The target is the twitching motility protein PilT from Eubacteriales.

Target sequence: MIQVIYGKKGSGKTKKILDLANTLAAQVKGNTVFIDDDQRYMYDLKYQVRFVNAGEYNIEDPKMFLGFLIGMMAKDFDLELLFVDGFLRIVNAQLKDLADFFAQLSKASEQHNVRVIMSVSGSEEDRPAFLDEYLLKD

Starting nanobody, numbered sequentially rather than by an antibody scheme: QVQLAESGGGLVQPGGSLRLSCSASGGNFELYLMGWYRQAPGKQRELVASIFGFKRENTNYADSVKGRFTISRDNVEKRVYLEMNNLKPEDTAVYYCNAKLLTDNYWGQGTQVTVSS

Predicted complex (target, then binder):
Amino acid sequence: MIQVIYGKKGSGKTKKILDLANTLAAQVKGNTVFIDDDQRYMYDLKYQVRFVNAGEYNIEDPKMFLGFLIGMMAKDFDLELLFVDGFLRIVNAQLKDLADFFAQLSKASEQHNVRVIMSVSGSEEDRPAFLDEYLLKD
Amino acid sequence: QVQLAESGGGLVQPGGSLRLSCSASGGNFELYLMGWYRQAPGKQRELVASIFGFKRENTNYADSVKGRFTISRDNVEKRVYLEMNNLKPEDTAVYYCNAKLLTDNYWGQGTQVTVSS
């Protein structure tokens, strides 16, 4: 299952996803991974959360990132929580073109029983309709 | 906002069993740490059991109920259950459903459980 924190740059999405990661990781038995392209956020995470800097892996497009995420799920049978901040920066793509990415990631997350929580930057005017099914409810 | 409603309380003899149910309404049920608390007359509210998890359930129990009570949840139906076996007079209390996420902390109105011969 995928849940998306959507909002404009500066709307508090990174603080919210960090808070969720720290809170939920302390509550699960399985492994928690937090992915960002900014190494500084590692210092805001509790010891239960494994930080992964996506910038270290030369990810250039959505297909590469999808393979990266699915590979983590397939390798670690104990992976339970997966957090992604900086998603659009990592994949270098426009959100409107990513319906298939989300559909494939959703299928993989259900197959592996991994909860995926992602922050995605954008305005309400630019939010594609396909994203509505993934939005984290307030 | 989450609204919680308990059911399944009642009068039972010592050694008997009851199953409490908590229905939830509102968003993001699966992200909440769900719990059962109880409060006996003249005592403070105490944790009985809690449950969280997506792949593997992480449950916690008060020592006084371990081996006798089982907490479970259904994320599709948005329900939490407390199966209570081998009930004792000291289990007599009002039982409350609880949901916590970040700063959110919601309570039901409670259901009475009375264990008496």

Every structure and binding effect here is computed, not measured.

## Leu33His

The first mutant changes the binder's Leu33, a CDR1 residue resting against the target's Gln27. Checked in silico, Leu33His looks like a major downgrade in predicted binding, so the starting design remains the parent sequence. The mutant has no reliable bound structure to inspect, but a polar ring may fit against Gln27 less well than leucine does.

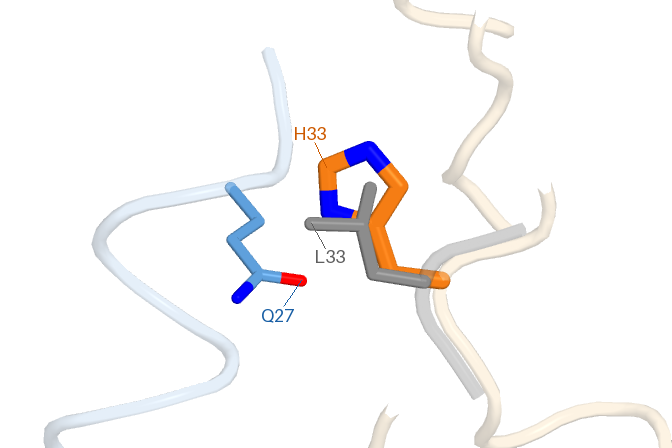
Leu33His beside the target's Gln27, with the old side chain in gray, the new one in orange and the target in blue. In every panel, a dashed line is a polar contact in that particular model; the text goes by what most predictions agree on, which may be fewer bonds.

## Asn28Arg

Also in CDR1, Asn28 lies against the target's Leu136 and Lys137 and hydrogen-bonds to the Lys137 backbone. Adding Asn28Arg is expected to make binding much weaker, and it is dropped. Its contacts are uncertain, though a long, positive side chain seems a poor neighbor for lysine.

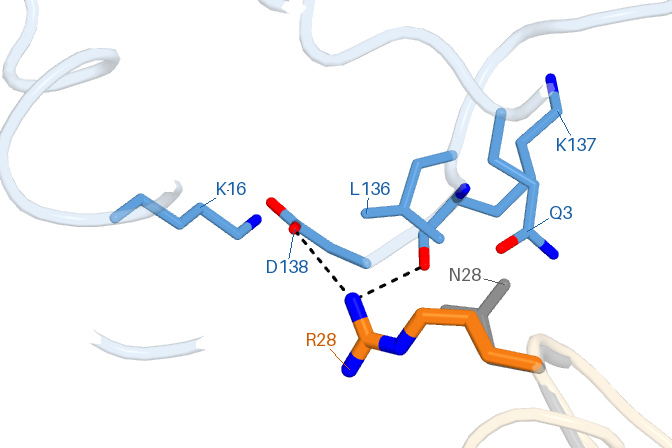
Asn28Arg with the target's Gln3, Lys16, Leu136, Lys137 and Asp138.

## Phe54Met

In CDR2, Phe54 nestles against the target's Glu80, Leu81 and Arg115, while its backbone hydrogen-bonds to Glu80. Carrying Phe54Met, the binder is predicted to attach far less firmly, so phenylalanine stays. No dependable placement emerges. Methionine is hydrophobic too, but its flexible chain probably cannot replace a broad, flat ring.

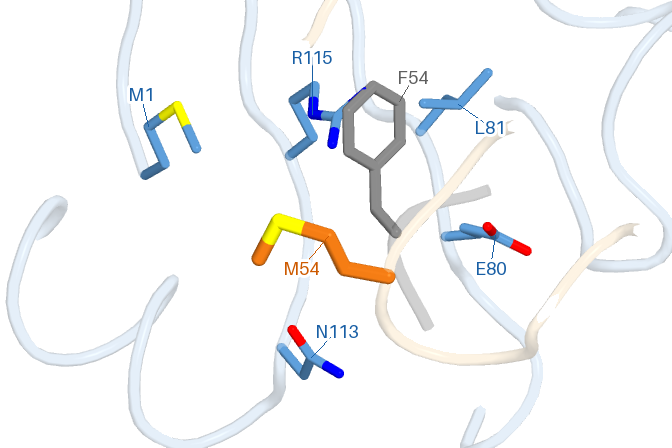
Phe54Met among target residues including Glu80, Leu81 and Arg115.

## Leu101Gly

Leu101, in CDR3, only grazes the target's Leu20 and Leu24. Leu101Gly appears to impair modelled binding severely and is discarded. Such light contact hardly explains the loss, and the mutant's structure is too uncertain to help. Glycine may both uncover a hydrophobic patch and loosen the loop.

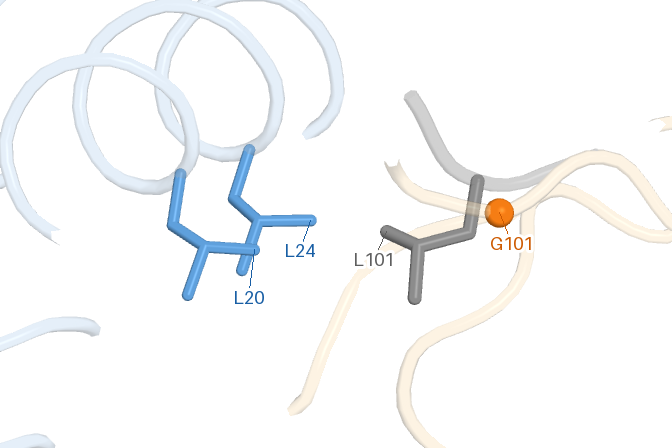
Leu101Gly laid onto the parent's pose, with the target's Leu20 and Leu24.

## Asn28Ala

This mutant shrinks the binder's Asn28, neighbor to the target's Leu136 and Lys137, to alanine. After Asn28Ala, predicted affinity is much lower, and the parent sequence stands. The new interface cannot be read with confidence. Since both a larger and a smaller residue fare badly, the position may need a compact polar group that can hydrogen-bond to the Lys137 backbone.

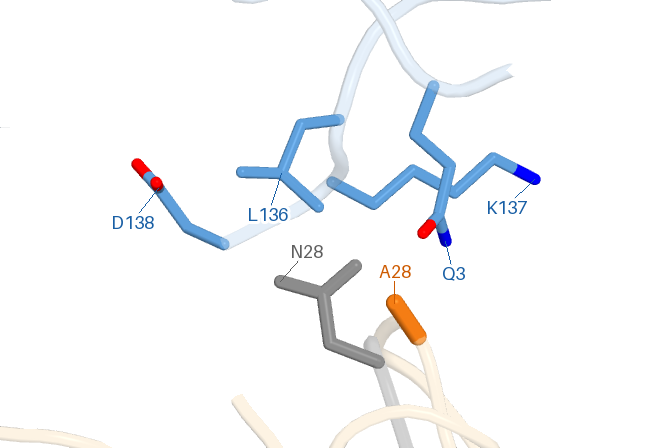
Asn28Ala with the target's Gln3, Leu136, Lys137 and Asp138.

## Glu30Ile

Glu30, in CDR1, forms a salt bridge with the target's Arg115 and a hydrogen bond with its Gln3. The computed outcome of Glu30Ile is a strongly destabilized complex, so it is set aside. Where this mutant would sit is unclear, but a hydrocarbon side chain can make neither interaction, which likely accounts for the loss.

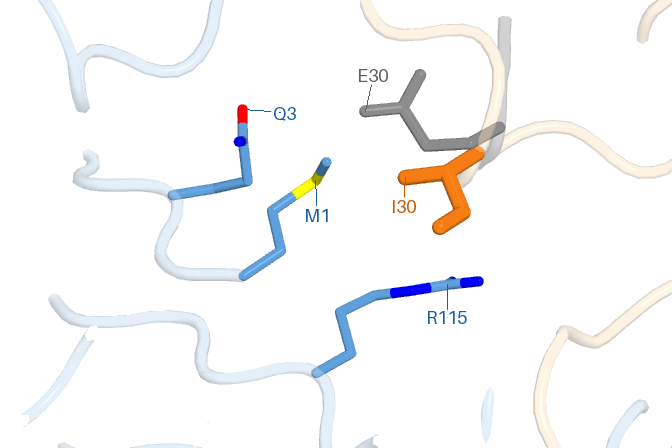
Glu30Ile with the target's Met1, Gln3 and Arg115.

## Phe52Leu

The ring of Phe52, in CDR2, covers the target's Leu24, Gln27 and Val28. In the calculations, Phe52Leu looks like a steep downgrade and is not kept. There is no trustworthy picture of its contacts, though leucine may simply be too small to span this patch.

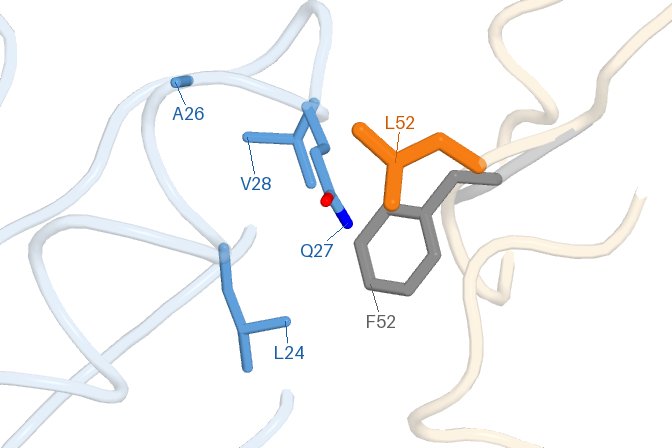
Phe52Leu laid onto the parent's pose, with the target's Leu24, Ala26, Gln27 and Val28.

## Leu33Phe

Back at the binder's Leu33, a nonpolar ring replaces the side chain that meets the target's Gln27. Adding Leu33Phe should, by prediction, make binding much weaker, so leucine remains. The bound arrangement is unresolved. Taken with histidine, the result suggests that ring shape is more of a problem here than polarity.

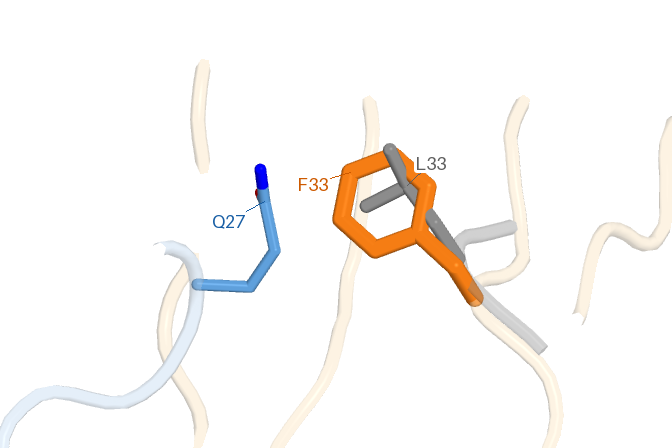
Leu33Phe beside the target's Gln27.

## Leu31Val

Leu31, in CDR1, brushes the target's Gln3, Leu24, Ile117 and Leu136. With Leu31Val, the binder is expected to hold on far less firmly, and the substitution is dropped. The mutant cannot be placed reliably, and the faint original contacts leave the size of the effect unexplained. Valine's shorter reach or its branching near the backbone may matter.

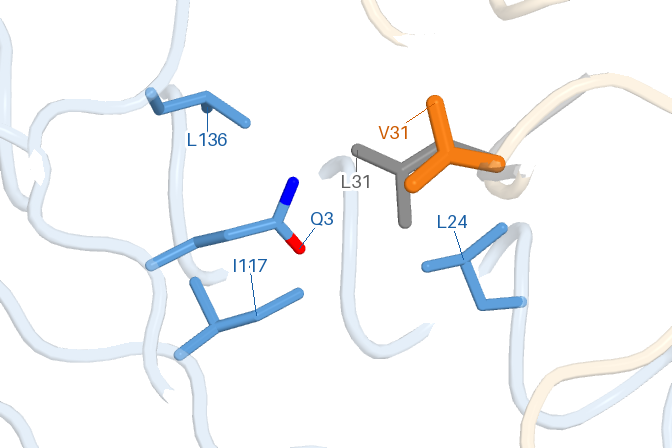
Leu31Val laid onto the parent's pose, with the target's Gln3, Leu24, Ile117 and Leu136.

## Asn58Asp

In CDR2, Asn58 hydrogen-bonds to the backbone of the target's Gln27 and leans on its Lys29. Asn58Asp appears to impair predicted binding greatly, leaving the parent sequence unchanged. No convincing complex results, despite the opposite charge on Lys29. Asparagine may be donating its hydrogen bond to a backbone carbonyl, something a charged aspartate side chain cannot do.

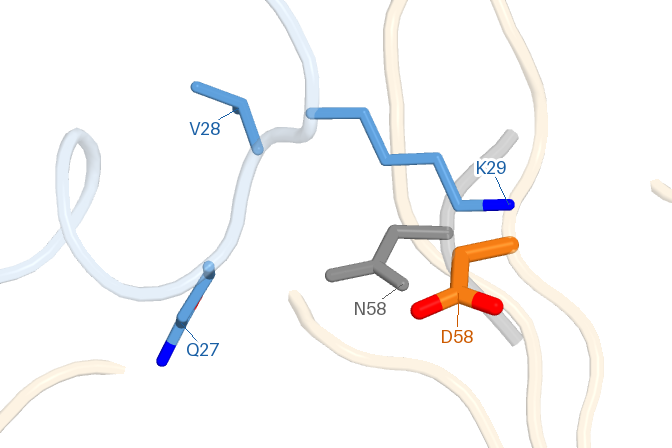
Asn58Asp with the target's Gln27, Val28 and Lys29.

## Phe52Trp

This mutant enlarges the binder's Phe52 ring over the target's Leu24, Gln27 and Val28. After Phe52Trp, computed affinity is far lower, so phenylalanine is retained. The new contacts are in doubt, but with leucine also disfavored, the site seems to need a close match in size and shape.

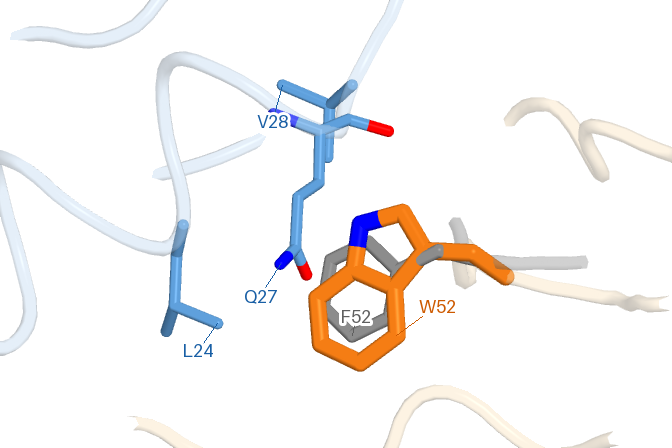
Phe52Trp with the target's Leu24, Gln27 and Val28.

## Glu30Asp

Here the binder's Glu30, partner to the target's Arg115 and Gln3, is shortened by one carbon and keeps its charge. The predicted outcome of Glu30Asp is a more stable complex, and this mutant becomes the parent sequence.

Asp30 preserves the salt bridge to Arg115 and gives up the hydrogen bond to Gln3, while the binder's Leu31 now settles against Gln3. The shorter side chain may draw CDR1 into a snugger fit. Alongside the isoleucine result, this suggests that the negative charge matters more than that hydrogen bond.

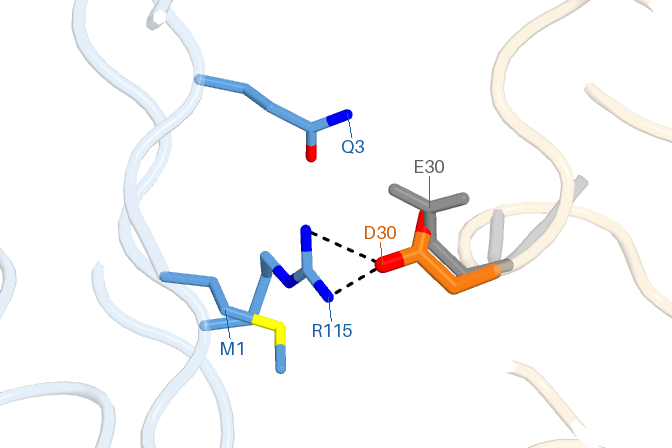
Glu30Asp with the target's Met1, Gln3 and Arg115.

## Phe52Leu alongside Asp30

With Asp30 in place, leucine again replaces the binder's Phe52 at the target's Leu24, Gln27 and Val28. Rechecked in silico, Phe52Leu still looks like a large downgrade in predicted binding and is discarded. Once more its position is uncertain. The gain in CDR1 apparently cannot make up for losing this CDR2 ring.

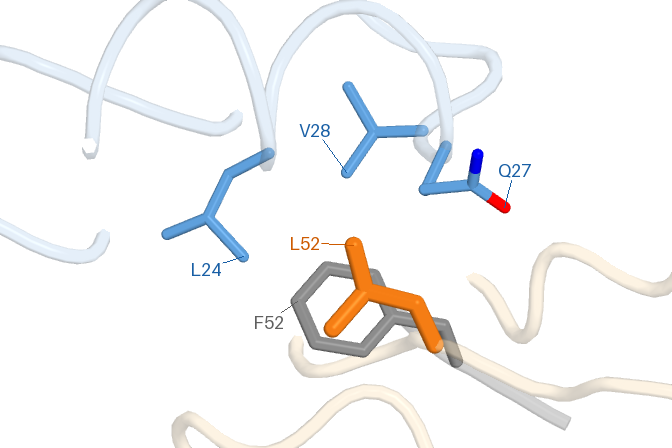
Phe52Leu with the target's Leu24, Gln27 and Val28.

## Asn28Asp

The binder's Asn28 still touches the target's Leu136 and Lys137 and hydrogen-bonds to the latter's backbone. Adding Asn28Asp is expected to make binding tighter, so it joins Glu30Asp in the parent sequence.

Asp28 keeps the backbone bond and the contact with Lys137, eases away from Leu136, and gains a hydrogen bond to the target's Gln3. Unlike arginine or alanine, aspartate preserves asparagine's size and its ability to accept a hydrogen bond. Its negative charge probably also suits the nearby lysine.

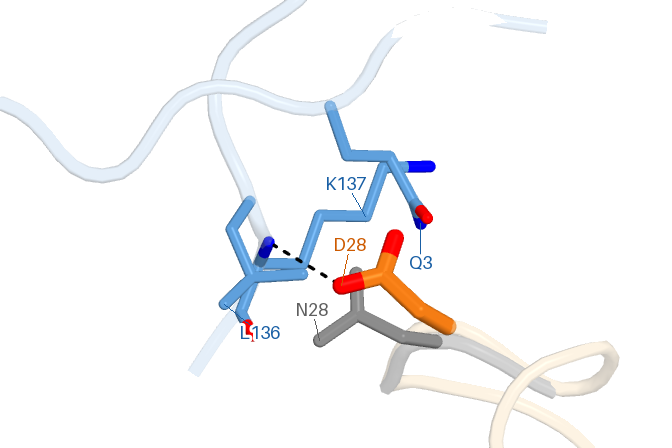
Asn28Asp with the target's Gln3, Leu136 and Lys137.

## Glu57Pro

Glu57, in CDR2, hydrogen-bonds through its backbone to the target's Lys29. Carrying Glu57Pro, the binder is predicted to attach more firmly, and the substitution is carried forward with both aspartates.

Pro57 loses that bond and only skims Lys29, but the binder's Lys55 gains close contact with the target's Leu79. Proline's own contacts do not explain the improvement. Its ring restricts the backbone and may hold CDR2 in a shape that suits the target.

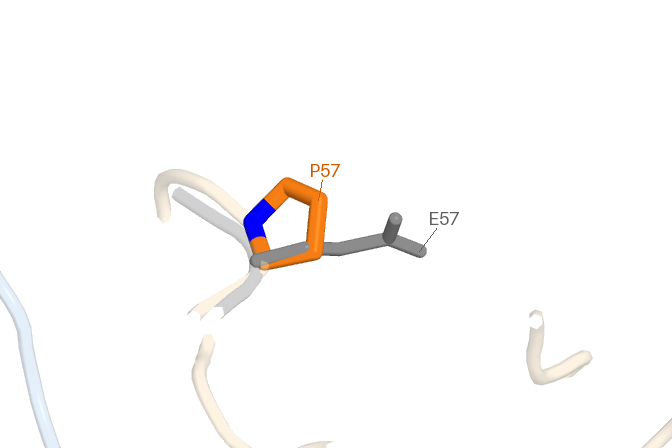
Glu57Pro, with no target residue close enough to be drawn.

## Gly53Pro

In the same loop, Gly53 makes glancing contact with the target's Val28 and Glu80. Gly53Pro appears to impair modelled binding sharply and is not kept. The mutant yields no credible bound structure. Glycine may allow a backbone turn between the binder's Phe52 and Phe54 that proline cannot adopt, or there may be no room for a side chain.

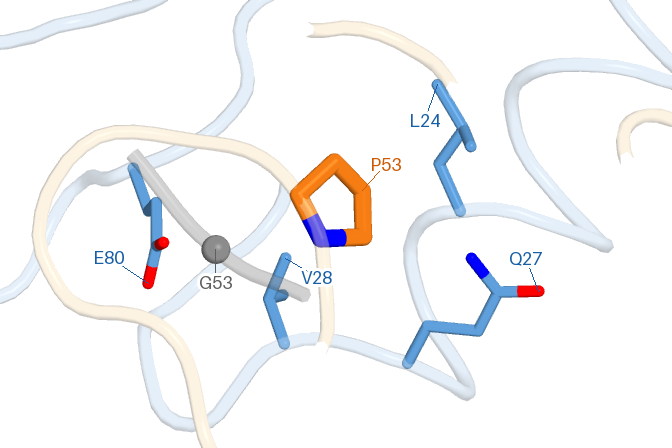
Gly53Pro laid onto the parent's pose, with the target's Leu24, Gln27, Val28 and Glu80.

## What this target wants

The best design combines Asn28Asp, Glu30Asp and Glu57Pro. It is predicted to bind far better than the starting nanobody, with a confidently modelled interface.

Final sequence: QVQLAESGGGLVQPGGSLRLSCSASGGDFDLYLMGWYRQAPGKQRELVASIFGFKRPNTNYADSVKGRFTISRDNVEKRVYLEMNNLKPEDTAVYYCNAKLLTDNYWGQGTQVTVSS

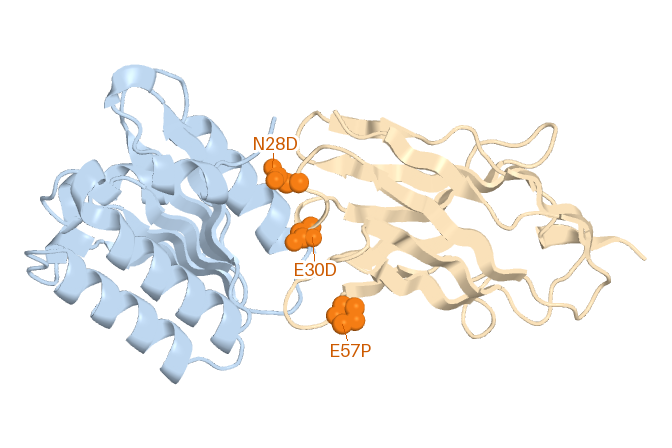
The whole final complex, with the target in pale blue, the binder in pale orange and the side chains changed from the start as orange spheres.

In CDR1, the predictions favor short acidic side chains. Asp30 pairs with the target's Arg115, and Asp28 hydrogen-bonds to the backbone of its Lys137. In the final model, Asp28 touches Leu136 again and lacks the bond to Gln3, so the backbone bond looks like the more consistent feature.

In CDR2, they favor phenylalanine at 52, over the target's Leu24, Gln27 and Val28, and at 54, against its Glu80, Leu81 and Arg115. Glycine is preferred to proline at 53, proline to glutamate at 57, and a neutral amide to an acid at 58. The binder's Lys55 hydrogen-bonds to the target backbone at Phe77, Leu79 and His112, and its Arg56 forms a salt bridge with the target's Asp78, though no mutant tests either position.

Leucines supply further packing: the binder's Leu31 meets the target's Gln3, Leu33 meets Gln27, Leu101 meets Leu20, and the untested Leu102 meets Asp19, Leu20 and Thr23.

The predictions argue against trimming the binder's Leu31 or Leu101, putting a ring at 33, resizing either phenylalanine, or removing the hydrogen-bond acceptor at 28 or the charge at 30. They favor keeping the hydrophobic shapes intact while making small adjustments to charge, reach and loop flexibility around them.